# Substitutions in an antibody Fv against YybR

An aspartate at the end of a helix, just ahead of a glycine, marks this site on YybR, a putative bacterial helix-turn-helix transcriptional regulator. Beside it lie a short loop and the partly hydrophobic face of another helix.

Target sequence: MKIERVLEENICECPAGLECSIEKTLEVLDGKWMFLIIRDLFDGVKRFGELKKSLEGISPKTLSVRLKELEAKGVVLRTAYPTVPPTVEYTLTEKGNSLKPIIIAMKLWGAKWG

Starting Fv: VH: QVQLQHSGGGLEQPGGSLRISCAASGFTFSSYGMSWVRQAPGKGLQWVSTITSTGGYAHYADSVRGRFTVSRDTSKNMVYLQMNSLRVEDTALYYCVKNGLLDHFWGQGTLVTVSS VL: DIQMTQSPATLSVSPGETVTLSCRASQSLYFVVAWYRHKAGQAPMILVSGASYRLSGAPARFSGSGYGTEFTLTITSLQSEDFAVYYCLQDYNKPWTFGQGTKVEVK

Numbering runs sequentially along each chain, with no antibody scheme. Binder residues are labelled VH or VL, and unlabelled residues belong to the target. All structures and changes in binding described here were computed, and none was measured. Each round modified the working design, the best so far, and was compared with it.

## Round 1: VH T52N, VH G56W and VL Y92P

VH Thr52 rested against Asp43 and Gly44, and the VH Gly56 backbone hydrogen-bonded to Glu50. VL Tyr92 bonded to Glu94 and Ser98 and, through its backbone, to Asn97 and Lys100. Replacing all three had a strongly negative predicted effect, and the variant could not be placed reliably. Proline lacks a backbone NH and tryptophan needs far more room than glycine, so either may have disrupted the fit.

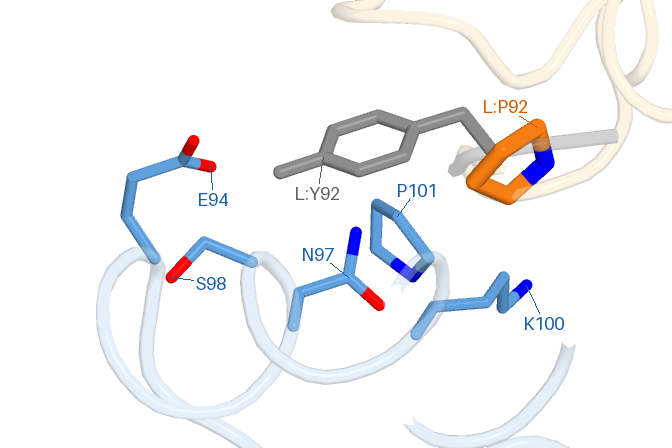
VL Y92P, laid onto the earlier design's pose near Glu94, Asn97, Ser98, Lys100 and Pro101, with the old side chain gray, the new one orange and target residues blue. Here and below, any dashes link polar atoms that lie close in one sampled model; the text follows the consensus of the predictions, so the two can differ.

## Round 2: VH G56A and VH Y57W

VH Gly56 supplied the backbone bond to Glu50, while VH Tyr57 lay against Val45. The variant was predicted to bind more weakly. VH Trp57 kept Val45 and added a hydrogen bond to Glu89, but VH Ala56 only grazed Glu50, and VL Tyr92 lost contacts with Asn97 and Ser98. Those losses may have outweighed the larger ring's gains.

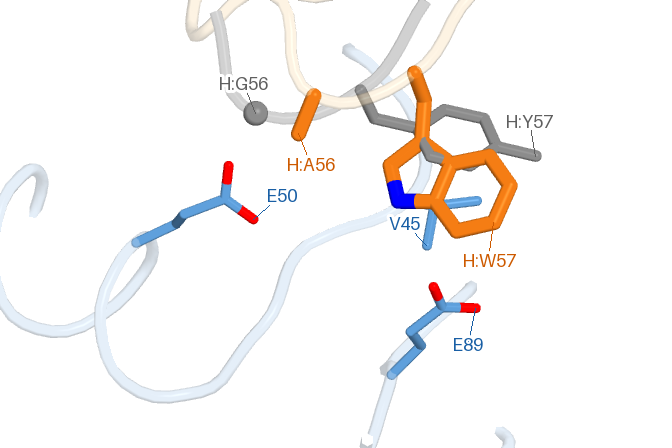
VH Y57W and G56A with Val45, Glu50 and Glu89.

## Round 3: VH S53N, VH Y57Q and VL Y30L

VH Ser53 held Asp43 through both backbone and side chain. VH Tyr57 covered Val45, and VL Tyr30 met Ser98 and Pro101. By the model, this variant was far less likely to bind. No dependable pose emerged, but losing the short hydroxyl side chain along with both rings plausibly loosened both ends of the interface.

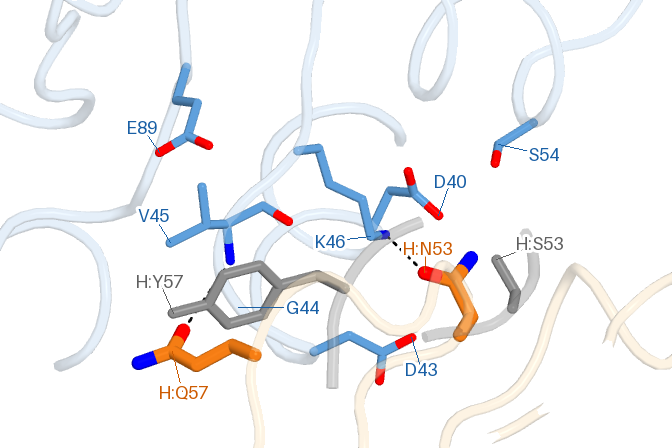
VH S53N and Y57Q with Asp40, Asp43, Gly44, Val45, Lys46, Ser54 and Glu89.

## Round 4: VH H59Y and VL K94R

VH His59 had no lasting target contact, whereas VL Lys94 hydrogen-bonded to the backbone of Phe42 and Asp43. The pair of substitutions was predicted to stabilize the complex, and both entered the working design.

VH Tyr59 lay against Gly44 and bonded to the Val45 backbone. VL Arg94 kept the lysine's bonds, although VL Tyr92 gave up some contacts, including its bond to Glu94. Tyrosine's longer reach is a likely explanation, since glycine leaves the backbone exposed for a ring to approach, but arginine may also have contributed.

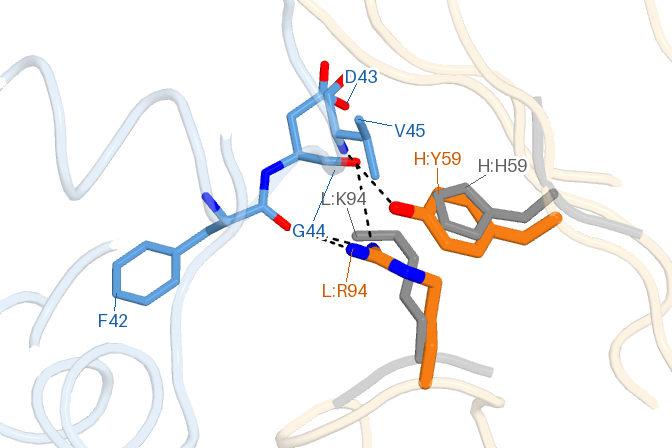
VL K94R and VH H59Y with Phe42, Asp43, Gly44 and Val45.

## Round 5: VH L102I and VL V32A

VH Leu102 sat against Lys107 and Leu108, and VL Val32 against Pro101 and Ile104. The predicted effect was negative. VH Ile102 added contact with Ile104, but VL Ala32 lost that residue and scarcely reached Pro101. VL Phe31 also shifted off Ile104. Alanine was probably too small to cover this hydrophobic patch.

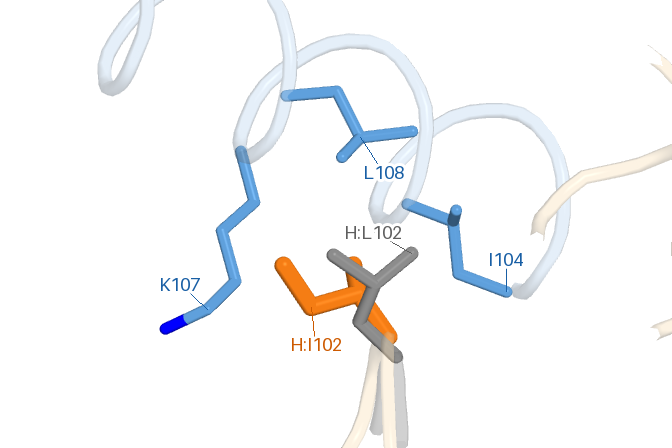
VH L102I with Ile104, Lys107 and Leu108.

## Round 6: VH G33L, VH S53A and VL Y92F

VH Gly33 brushed Asp43, which VH Ser53 hydrogen-bonded. VL Tyr92 lay over Ser98 and Pro101, with backbone bonds to Asn97 and Lys100. Much weaker binding was predicted, and no trustworthy pose was found. Adding a bulky hydrophobic group near Asp43 while removing its hydroxyl partner could have left the carboxylate crowded and poorly bonded.

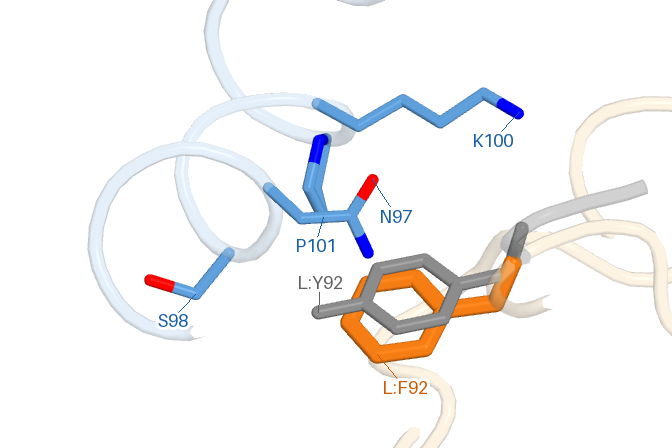
VL Y92F with Asn97, Ser98, Lys100 and Pro101.

## Round 7: VH I51R and VH S53R

VH Ile51 made no persistent contact, while VH Ser53 bonded to Asp43. The two arginines were predicted to destabilize the complex. VH Arg51 found no partner. VH Arg53 formed a salt bridge with Asp40 and kept the backbone bond to Asp43, but lost the side-chain bond and came close to Lys46. Repulsion from that lysine may have offset the bridge.

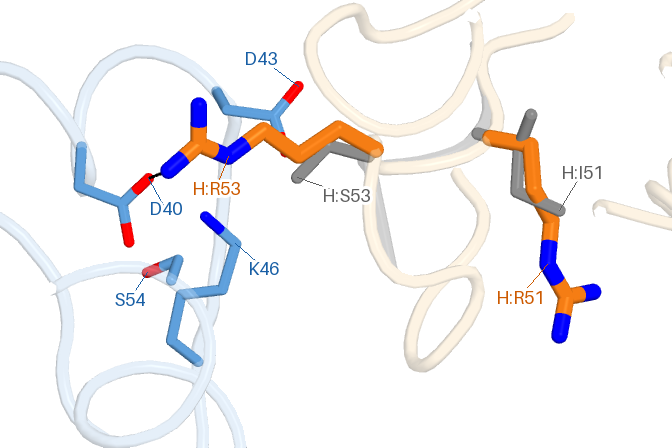
VH S53R and I51R with Asp40, Asp43, Lys46 and Ser54.

## Round 8: VH Y59H and VL F31G

VH Tyr59 engaged Gly44 and Val45, and VL Phe31 covered Pro101 and Ile104. The model rated the variant less likely to bind. Neither new residue held a contact with the target. Two separate patches were uncovered at once, so the cost could not be divided between them.

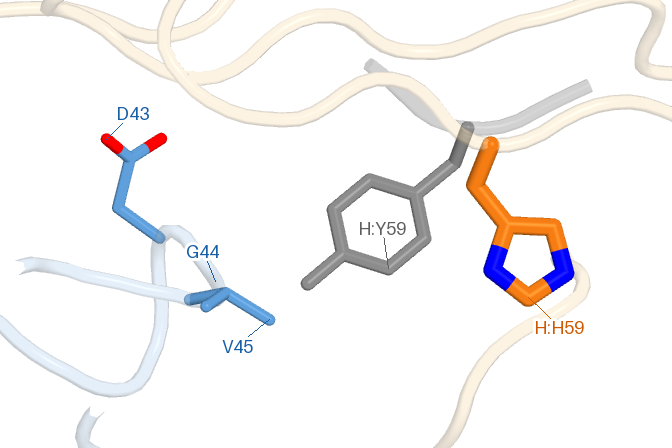
VH Y59H with Asp43, Gly44 and Val45.

## Round 9: VL Y30E and VL N93D

VL Tyr30 leaned on Pro101, and VL Asn93 lightly touched Asn97. With acids at both positions, the predicted effect was negative. The same contacts persisted, so they did not explain the result. One possibility is that the carboxylates lost surrounding water without gaining positive partners.

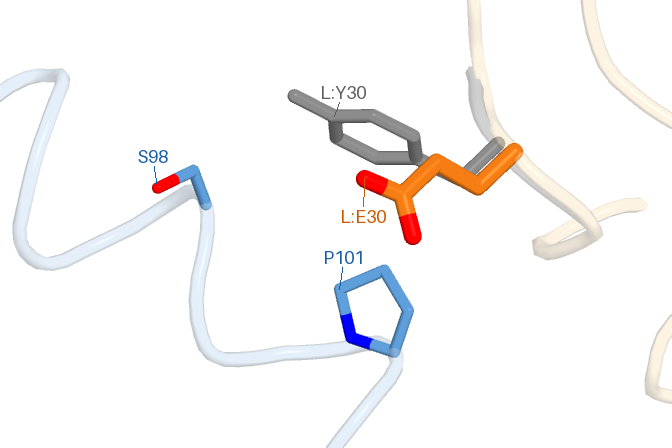
VL Y30E with Ser98 and Pro101.

## Round 10: VH G33A, VL F31N and VL R94K

VH Gly33 skimmed Asp43, VL Phe31 spanned Pro101 and Ile104, and VL Arg94 bonded to the Phe42 and Asp43 backbone. This combination was predicted to bind more weakly. VH Ala33 pressed against Asp43, and VH gained contacts with Lys46, Arg47 and Glu50. However, VL Asn31 lost Ile104, VL Lys94 lost Phe42, and VL Tyr92 lost its bond to Lys100. The VL losses apparently mattered more.

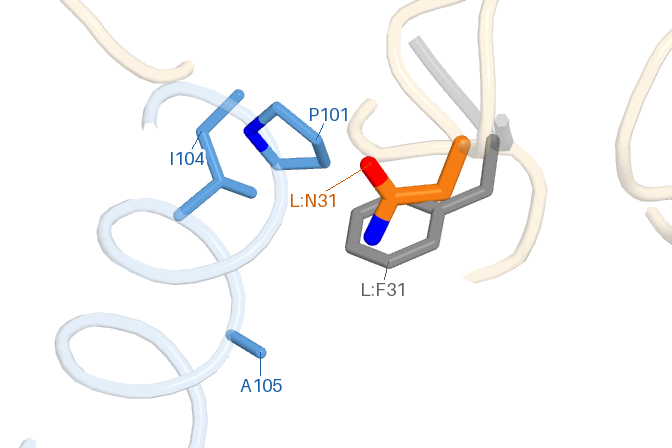
VL F31N with Pro101, Ile104 and Ala105.

## Round 11: VH T52D, VH S53R and VH Y57F

VH Thr52 and VH Ser53 both met Asp43, with the threonine also on Gly44, and VH Tyr57 rested on Val45. The substitutions were predicted to destabilize the complex severely. VH Asp52 formed a salt bridge with Lys46, VH Arg53 formed one with Asp40, and VH Phe57 spread onto Lys46, Arg47 and Glu50. Yet neither charged residue held Asp43, suggesting that the new bridges were a poor exchange for the original close fit.

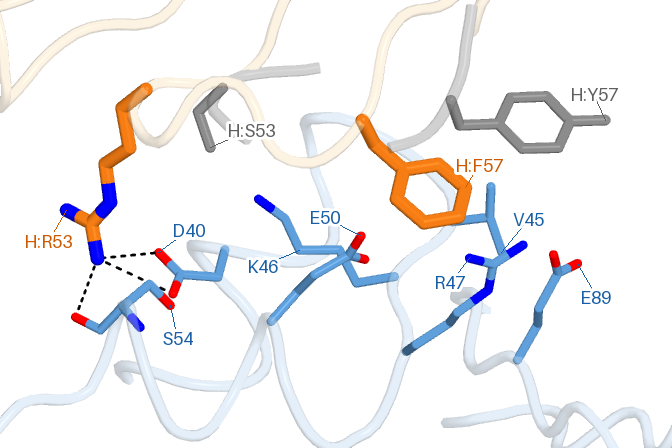
VH Y57F and S53R with Asp40, Val45, Lys46, Arg47, Glu50, Ser54 and Glu89.

## Round 12: VL D91Y and VL Y92N

The backbones of VL Asp91 and VL Tyr92 both bonded to Lys100, and the tyrosine also engaged Asn97, Ser98 and Pro101. Binding became far less likely, by the model, and the pose was unresolved. Backbone bonds depend on loop shape, which moving the bulky ring along by one position may have altered.

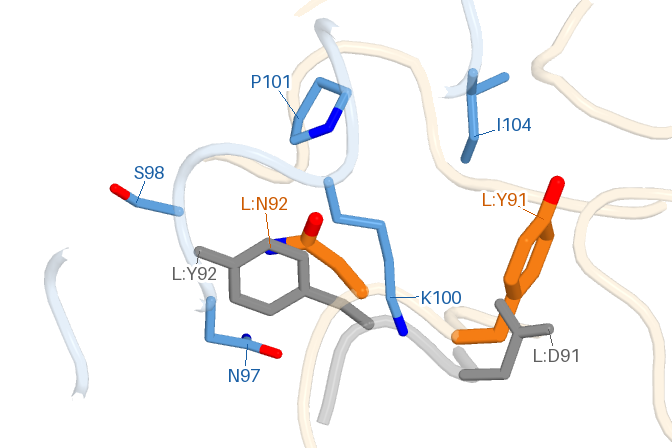
VL Y92N and D91Y with Asn97, Ser98, Lys100, Pro101 and Ile104.

## Round 13: VH G33E, VH Y59L and VL Y30F

VH Gly33 lay at the edge of Asp43, VH Tyr59 on Gly44 and Val45, and VL Tyr30 on Pro101. The predicted effect was large and negative, with no reliable placement. Glutamate may have repelled Asp43, and a leucine side chain cannot hydrogen-bond to the Val45 backbone.

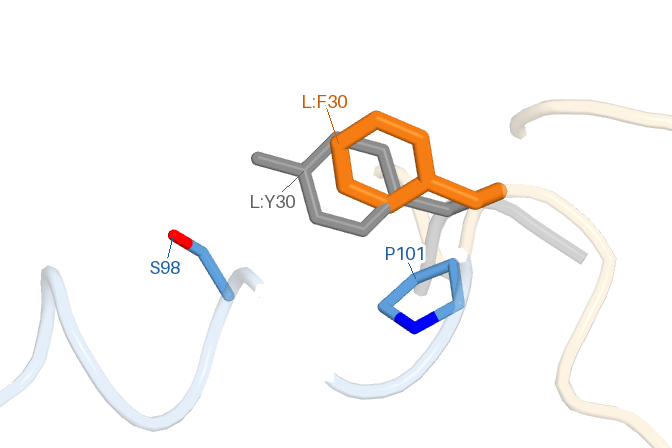
VL Y30F with Ser98 and Pro101.

## Round 14: VH T52S, VH Y59H and VL Y30F

VH Thr52 and VH Tyr59 shared Gly44, also meeting Asp43 and Val45 respectively, while VL Tyr30 touched Pro101. The variant was predicted to bind much more weakly. VL Phe30 kept Pro101, but VH Ser52 made only glancing contacts and VH His59 had no steady ones. Losing both partners of Gly44 seems the likeliest cause.

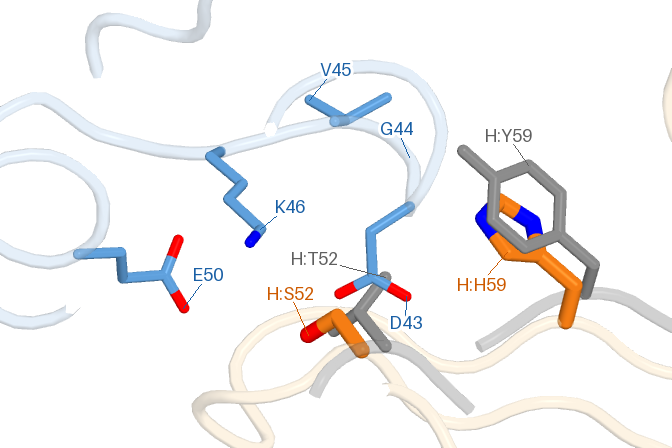
VH T52S and Y59H with Asp43, Gly44, Val45, Lys46 and Glu50.

## Round 15: VH T54N, VL Y92S and VL N93T

VH Thr54 hydrogen-bonded to Glu50, VL Tyr92 lay along the helix from Asn97 to Pro101, and VL Asn93 grazed Asn97. Marked destabilization of the complex was predicted. No credible pose resulted, as with every earlier replacement of VL Tyr92. That pattern suggests the tyrosine mattered, although it was never changed alone.

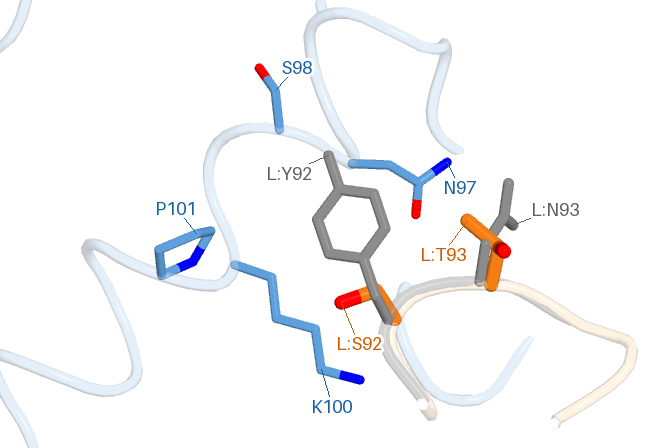
VL Y92S and N93T with Asn97, Ser98, Lys100 and Pro101.

## Round 16: VH Y59Q and VL Y30K

VH Tyr59 contacted Gly44 and the Val45 backbone, and VL Tyr30 contacted Pro101. By the model, binding was less likely. VL Lys30 still met Pro101, but VH Gln59 had no stable contact and VL Tyr92 slipped off Ser98. Glutamine can donate hydrogen bonds, yet it probably lacked tyrosine's reach and rigidity.

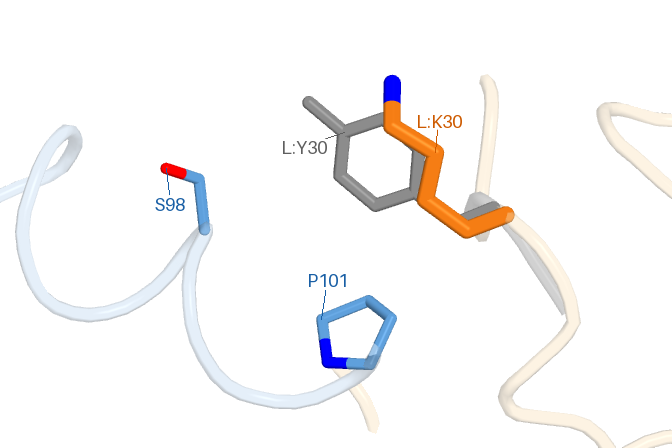
VL Y30K with Ser98 and Pro101.

## Round 17: VH G33Q, VH S53A and VL F31L

VH Gly33 and VH Ser53 flanked Asp43, and VL Phe31 bridged Pro101 and Ile104. The predicted effect was strongly negative. VH Gln33 hardly reached Asp43, VH Ala53 kept only the backbone bond, and VL Leu31 held Ile104 alone. VL bonds to Lys100 and Phe42 were also lost. Several modest losses probably added up.

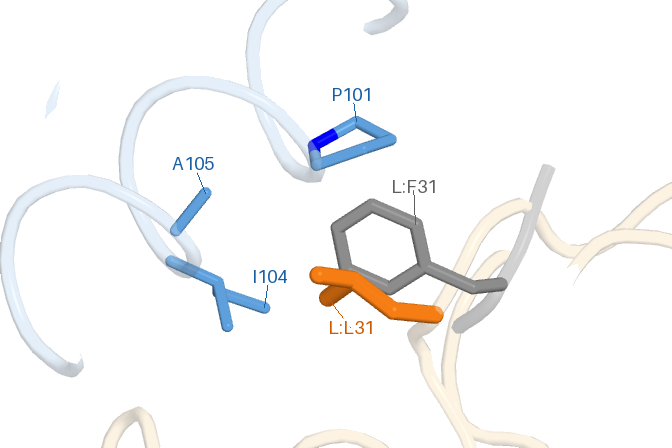
VL F31L with Pro101, Ile104 and Ala105.

## Round 18: VH I51V, VH L102N and VL Y30F

VH Ile51 had no regular target contact, VH Leu102 lay against Lys107 and Leu108, and VL Tyr30 against Pro101. The variant was predicted to bind more tightly and became the working design.

VH Val51 remained out of contact, VL Phe30 kept Pro101, and VH Asn102 only brushed Ile104. Nearby, VH Asp103 gained a salt bridge with Lys107 and VH Leu101 reached Phe42. VH Tyr57 added Arg47, while VL Arg94 lost its bond to Phe42. Removing the leucine may have let the VH loop settle differently, but no substitution was isolated. VL Y30F had also appeared in two unfavorable variants, so it was not sufficient to ensure a gain.

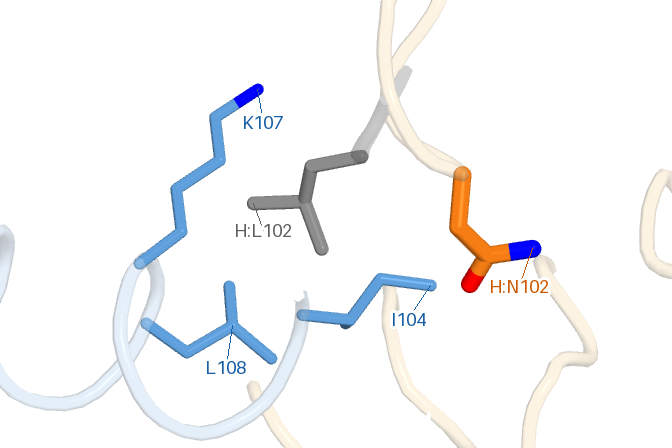
VH L102N with Ile104, Lys107 and Leu108.

## The final design

The best design overall came from round 18 and carried VH I51V, H59Y and L102N with VL Y30F and K94R. It was predicted to bind much more tightly than the starting Fv, with moderate confidence in the modelled interface.

Final Fv: VH: QVQLQHSGGGLEQPGGSLRISCAASGFTFSSYGMSWVRQAPGKGLQWVSTVTSTGGYAYYADSVRGRFTVSRDTSKNMVYLQMNSLRVEDTALYYCVKNGLNDHFWGQGTLVTVSS VL: DIQMTQSPATLSVSPGETVTLSCRASQSLFFVVAWYRHKAGQAPMILVSGASYRLSGAPARFSGSGYGTEFTLTITSLQSEDFAVYYCLQDYNRPWTFGQGTKVEVK

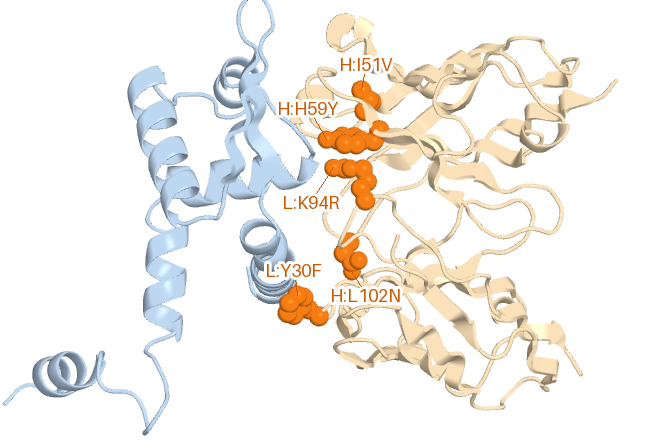
The final complex, with the target pale blue, the binder pale orange and side chains that differ from the start as orange spheres.

## What this target wants from a binder

Because substitutions always came in groups, these preferences are inferences. Around Asp43 and Glu50, the predictions favor small hydroxyl side chains at VH Thr52, VH Ser53 and VH Thr54, with glycine kept at VH 33 and VH 56. They favor tyrosines at VH 57 and VH 59 to cover Val45 and Gly44, the latter tyrosine also bonding to the loop's backbone. A long hydrogen-bond donor such as VL Arg94 suits the Asp43 backbone.

On the helix, they favor hydrophobic cover for Pro101 and Ile104 from VL Phe31, VL Val32 and VH Leu101, with a ring at VL 30. VL Asp91 and VL Tyr92 are best kept for their backbone bonds to Lys100 and Asn97. VH Asp103 offers a partner for Lys107, and the neighboring VH 102 need not be hydrophobic.

The predictions argue against bulk or charge beside Asp43, smaller side chains over Pro101 and Ile104, and salt bridges gained at the expense of the close hydrogen bonds to Asp43.